# Redesigning a minibinder for a YheU family protein

The target is a YheU family protein from unclassified Planctomycetota, possibly a single domain of it.

Target sequence: MVRPSEEPPSGVHIPLDQLSDDALHAIVEEFVTRDGTEHTEGDRKVAQVLELLERGKAEVWFDEKTRTCNILKVE

Starting binder: PSELLRRNEPLVRRAIRRALREIALREGLKFNPDDISSMTFTADDSEGMIVAHVRVGNEEYIFIFVERGSTLLAIVFDKKGRVVSVFDIPQ

Here is the predicted structure of the unmutated complex.
């Protein structure tokens, strides 16, 4: 057994069209906060991530191990 | 219509009702978990996924069920995007 910290993409893809705007915003805010972004840059980073999601350049994935949602770039 | 949903609908409906009772009790929510005003399902058989939008009392939840071998994994979101429950349903 060789890669406990490098799981394949074994999460659950969360379809964005099933989330309300408020829910999506909250998920992105939590992700940005967990990613270590300082409060003064948080709103700008949230806006950047939301734009990527809207354009189809990122996706929301649920990670079973951490029980959190992550934002992954498409590509 | 979706074969995945047709095959699993009774199981999924039962799991939703049970999860709502547990959520109402655990989080101190003052809603009647049996007061379900709607369950609306969509399914994606190619991804092995069933999504249920559930309105109960004044609350809304999204249940996402995903096939994982011989079980369904369930992930429950509240209307604020928080994951409020994660559980497996044995088949």
């Amino acid at each position: 057994m060789v890669r406990p910290s490098e799981e394949p993409p074994s999460g659950v893809h969360i379809p964005l069209d099933q989330l309300s705007d408020d829910a999506l915003h909250a998920i992105v805010e939590e992700f940005v906060t967990r990613d270590g972004t300082e409060h003064t840059e948080g709103d700008r980073k949230v806006a950047q991530v939301l734009e990527l999601l809207e354009r189809g350049k990122a996706e929301v994935w649920f990670d079973e191990k951490t029980r959190t949602c992550n934002i992954l770039k498409v590509e | 219509p979706s074969e995945l949903l047709r095959r699993n609908e009774p199981l999924v409906r039962r799991a939703i009702r049970r999860a709502l009772r547990e959520i109402a009790l655990r989080e101190g929510l003052k809603f009647n978990p049996d007061d379900i005003s709607s369950m609306t399902f969509t399914a994606d058989d190619s991804e092995g996924m069933i999504v249920a939008h559930v309105r109960v009392g004044n609350e809304e939840y999204i249940f996402i069920f995903v096939e994982r071998g011989s079980t369904l994994l369930a992930i429950v979101f509240d209307k604020k995007g928080r994951v409020v429950s994660v559980f497996d349903i044995p088949q």

All structures and binding outcomes here were predicted by computer, not measured.

## Around the target's F62 and E64

The first mutant was E47Y/V86E. The binder's E47 grazed target H13, while V86 rested against target F62 and R67. It ranked worse than the starting design. Y47 still only grazed H13, and E86 kept the valine's contacts but sat near target E64, where uncompensated repulsion may have hurt.

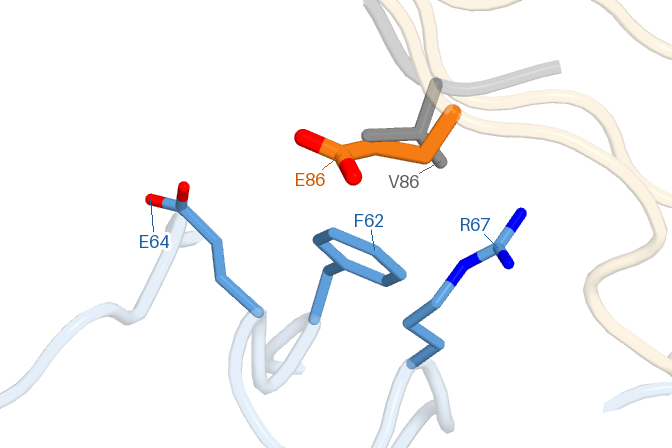
V86E near target F62, E64 and R67, with the old side chain gray, the new one orange and target residues blue. In every panel, a dashed line is a polar contact in that particular model; a bond that most other predictions lack is treated as absent in the text.

V66W/R68N replaced a valine touching target V12 and an arginine salt-bridged to target E64. The mutant ranked far worse, and its placement on the target was uncertain. Tryptophan may have been too bulky, and asparagine lacks the charge for a salt bridge.

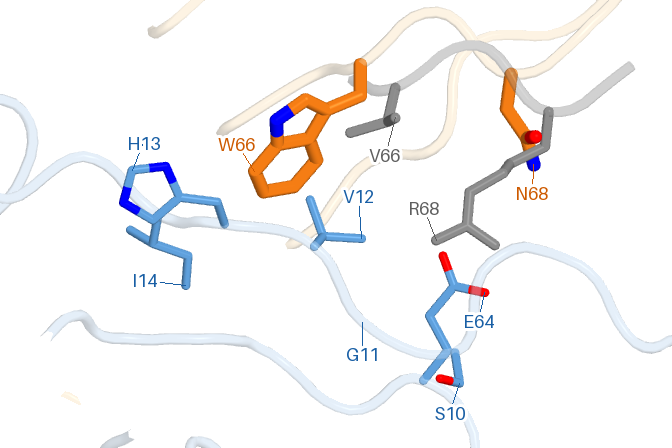
V66W/R68N with target V12, E64 and neighbors.

In D34N/L73F, the binder's D34 had no lasting target contact, and L73 leaned on target E64. This pair ranked better and became the best design so far. N34 remained out of contact, but F73 also reached target V12 and F62, suggesting a benefit from covering that hydrophobic patch.

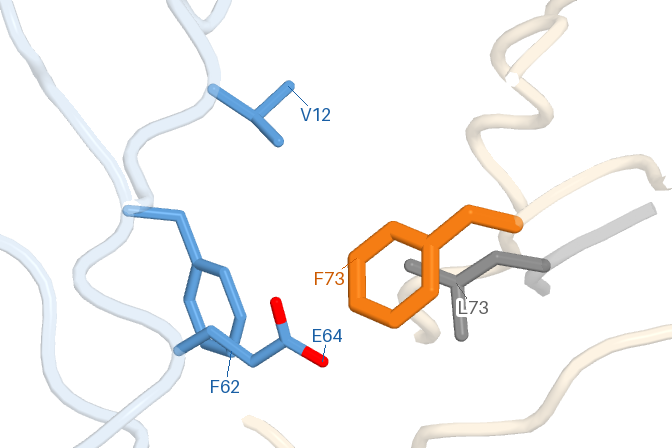
L73F with target V12, F62 and E64.

## Across the binder's sheet

V51L/V83Q changed valines touching target Q18 and F62, respectively. The result ranked far worse. L51 also reached target P15, and new hydrogen bonds ran from Q83 and R68 to the target backbone at R67 and G11. However, the binder's H53 lost target Q18 and its I62 lost target L19, so the longer side chains may have unseated the sheet.

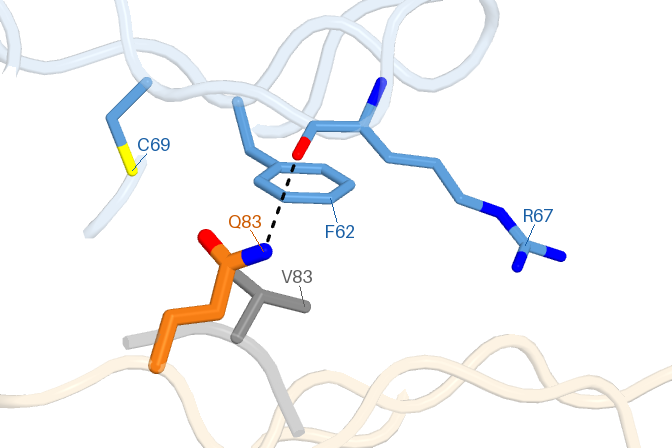
V83Q with target F62, R67 and C69.

Next came V51A/F73Q/I75K/F77Y. On the target, V51 touched Q18, F73 and I75 shared V12 and F62, F73 also met E64, and F77 contacted I14, I27 and C69. The mutant ranked far worse, with no reliable binding arrangement predicted. Putting several polar groups, especially charged lysine, against hydrophobic surface was a plausible cause.

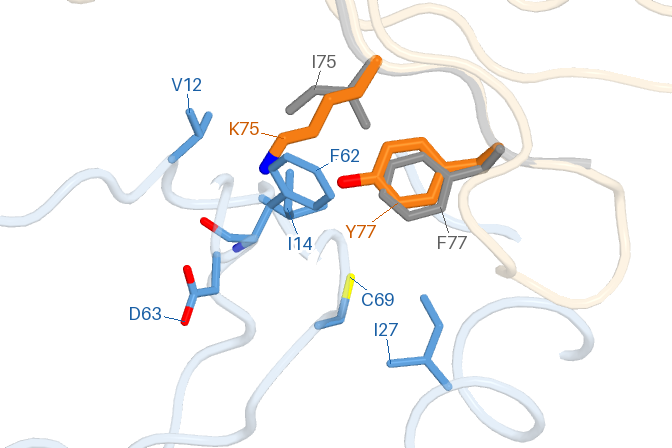
I75K/F77Y laid onto the earlier design's pose, with target V12, I14, I27, F62 and C69.

E47R/S85M altered binder residues that had no consistent target contact in the best design so far. The ranking was essentially unchanged, so neither edit was kept. R47 hydrogen-bonded to target H13, while M85 stayed uninvolved. A bond from a loop may gain little when water can satisfy both partners.

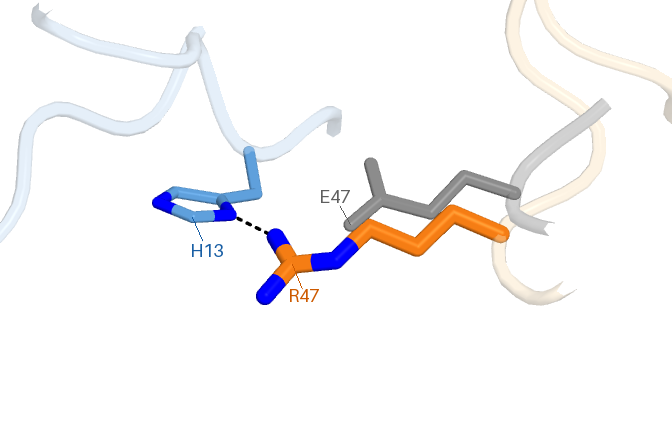
E47R with target H13.

In V51E/I62V/F77N/G81A, the original residues met the target at Q18 (V51), L19 (I62), and I14, I27 and C69 (F77), with G81 skimming A23 and I27. This combination ranked far worse and could not be placed with confidence. Small, polar asparagine probably suited the hydrophobic site at 77 poorly, though any of the edits could have contributed.

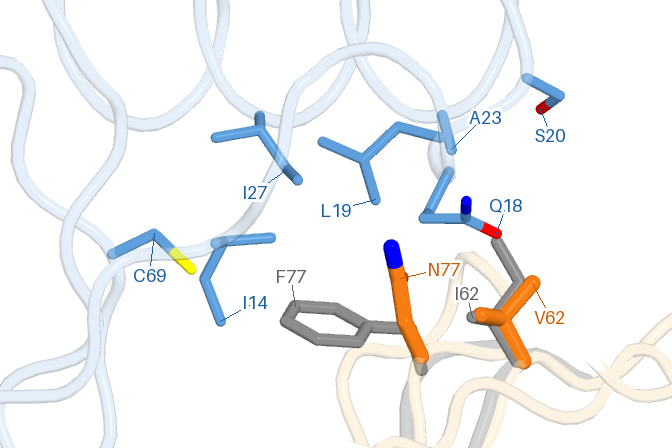
F77N/I62V laid onto the earlier design's pose, with target I14, L19, I27 and C69.

H53F/R68P replaced a histidine that lay against and hydrogen-bonded to target Q18, and the arginine paired with target E64. It ranked far worse, leaving the complex's geometry in doubt. Phenylalanine cannot make those hydrogen bonds, while proline removes the charge and tends to disrupt strands.

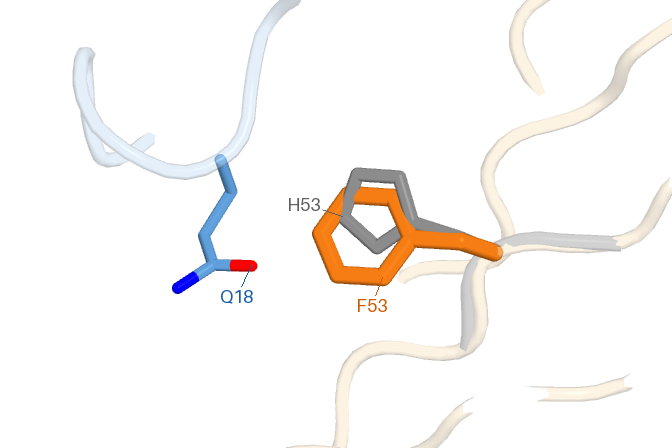
H53F laid onto the earlier design's pose, with target Q18.

## The target's V12–Q18 stretch and the interface rim

I64F/F73R changed the binder's I64, which touched target I14, and F73, which covered target V12, F62 and E64. The mutant ranked better, and both edits were carried forward. The binder's F64 spanned target I14, P15 and Q18, while R73 traded its predecessor's packing for a salt bridge to target E64. Broader coverage, complementary charge or both could explain the gain.

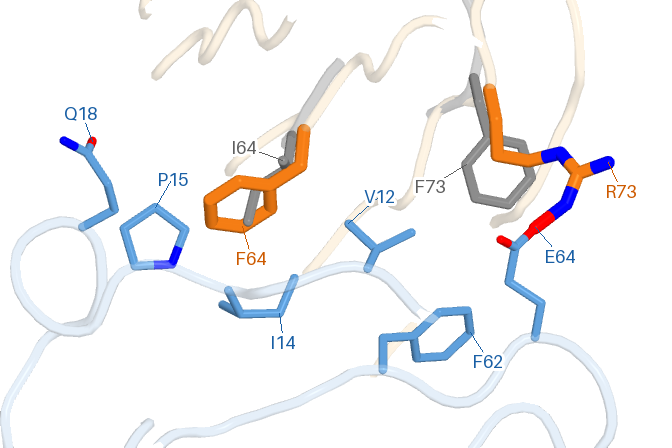
I64F/F73R with target I14, P15, Q18 and E64.

K80W/V86E edited a lysine brushing target A23 and A26, and the valine against target F62 and R67. It ranked about level with the best design so far and was set aside. W80 remained peripheral, and the binder's V66 lost target V12. E86 again approached target E64, but now formed a salt bridge with target R67, perhaps offsetting the repulsion.

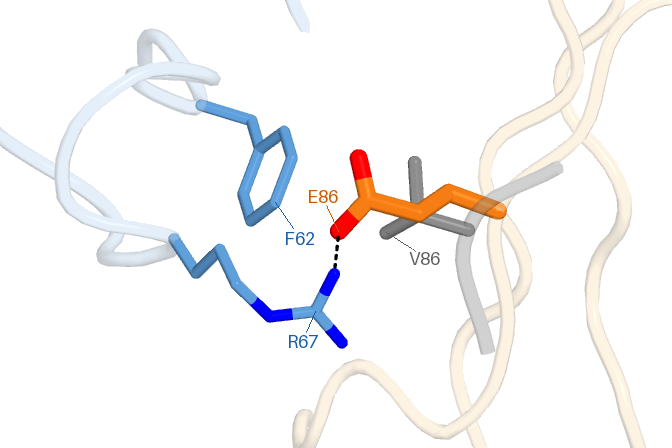
V86E with target F62 and R67.

With M49I/V83W, the residues replaced had rested on target P15 and F62, respectively. The ranking was far worse. Both contacts survived, and W83 also reached target R67, which the binder's V86 lost. Tryptophan may have crowded its neighbor, or branched isoleucine may have fitted less well than flexible methionine.

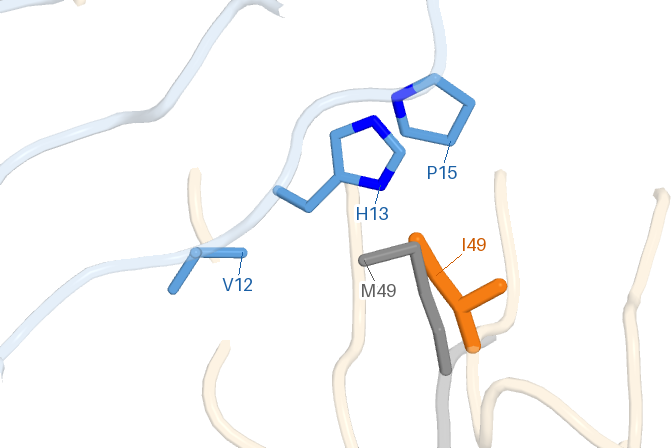
M49I with target V12, H13 and P15.

## Between the target's I14, I27 and F62

In L25I/V54I/F77M/D78A, only F77 had been in steady contact with the target, at I14, I27 and C69. The mutant ranked better and took over as the best design so far. M77 settled against target L19 and I27, while the binder's I62 loosened from L19. Methionine may have adapted better to this hydrophobic site, but the other edits, still out of contact, could have helped indirectly.

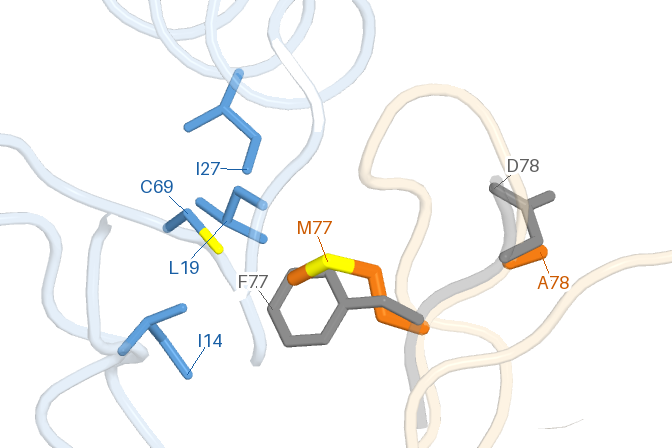
F77M/D78A with target I14, L19, I27 and C69.

I75M/K80Y replaced the isoleucine against target V12 and F62, and the lysine near target A23 and A26. This one ranked worse. M75 touched target I14 and F62, Y80 met target D22, and R73 added packing against target E64. Both M75 and V66 were off target V12, and uncovering it possibly outweighed the additions.

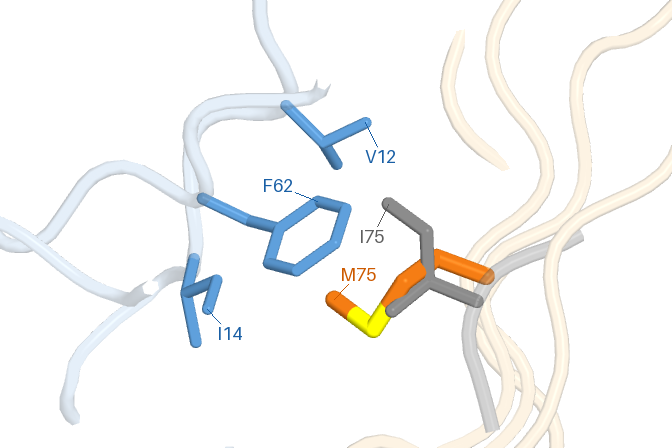
I75M with target V12, I14 and F62.

Before the I62L/F64M edits, the binder's I62 lightly touched target Q18 and L19, and its F64 covered target I14, P15 and Q18. The pair ranked worse. L62 pressed against Q18, but M64 retained only I14, suggesting that a slender chain could not replace the broad ring.

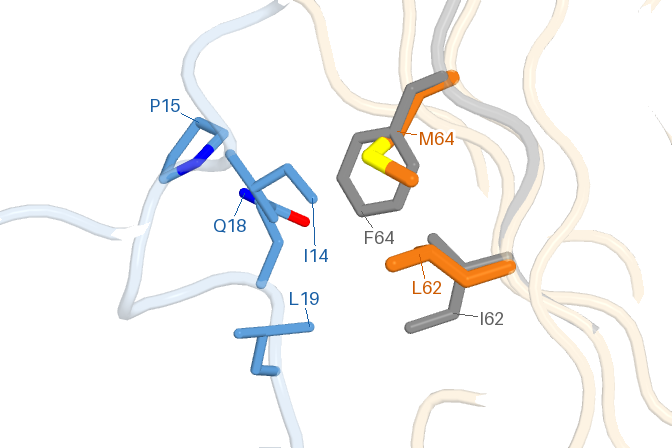
F64M/I62L with target I14, P15, Q18 and L19.

G81A/V83A altered the glycine skimming target A23 and I27, and the valine on target F62. It ranked far worse. A81 touched A23 and I27 more firmly, A83 still met F62, and the binder's M77 shifted from target L19 to I14. The added methyl at 81 may have wedged the surfaces apart, or alanine may have underfilled site 83.

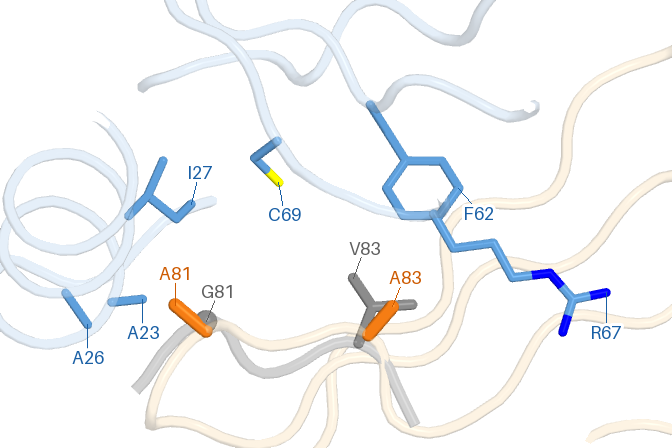
G81A/V83A with target A23, I27 and F62.

M49L/F64M changed the methionine on target P15 and the phenylalanine across target I14, P15 and Q18. The mutant ranked far worse. L49 kept P15, while M64 again held only I14. Losing the ring probably hurt, though the contacts do not explain why this drop exceeded that of I62L/F64M.

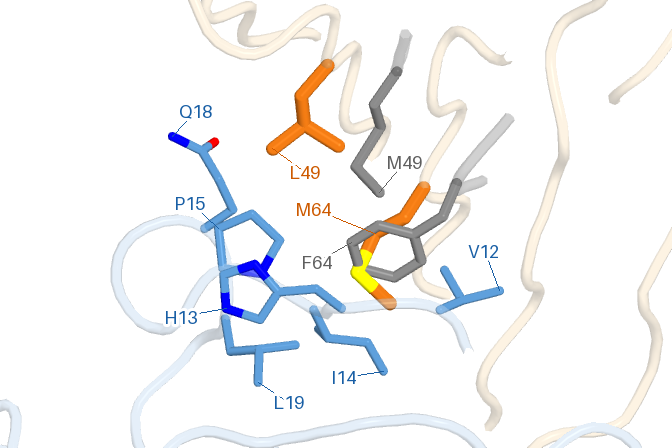
F64M/M49L with target I14, P15 and Q18.

## What the target wants

The best design overall carried L25I/D34N/V54I/I64F/L73R/F77M/D78A. It ranked far better than the start, with a confidently predicted interface.

Final binder: PSELLRRNEPLVRRAIRRALREIAIREGLKFNPNDISSMTFTADDSEGMIVAHIRVGNEEYIFFFVERGSTLRAIVMAKKGRVVSVFDIPQ

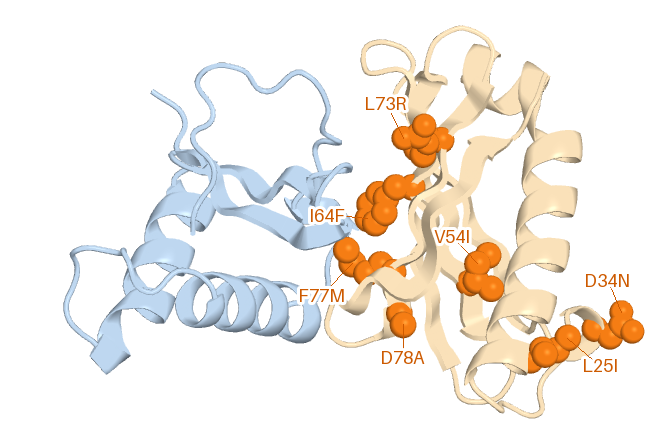
The final complex, with the target pale blue, the binder pale orange and side chains that differ from the start as orange spheres.

The predictions favor a largely hydrophobic binder sheet: an aromatic ring at 64 across target I14, P15 and Q18, flexible methionines at 49 against target P15 and at 77 against target L19 and I27, and compact branched residues V66, I75, V83 and V86 covering target V12 and F62. They also favor specific polar partners, with the binder's H53 hydrogen-bonding to target Q18 beside V51, and arginines at 68 and 73 pairing with target E64.

They disfavor polar replacements at 75 and 77, an uncompensated acid near target E64, and losing R68. Every mutant altering M49, V51, G81 or V83 ranked far worse, even when it gained contacts. Because edits always came in groups, each single-position preference remains an inference.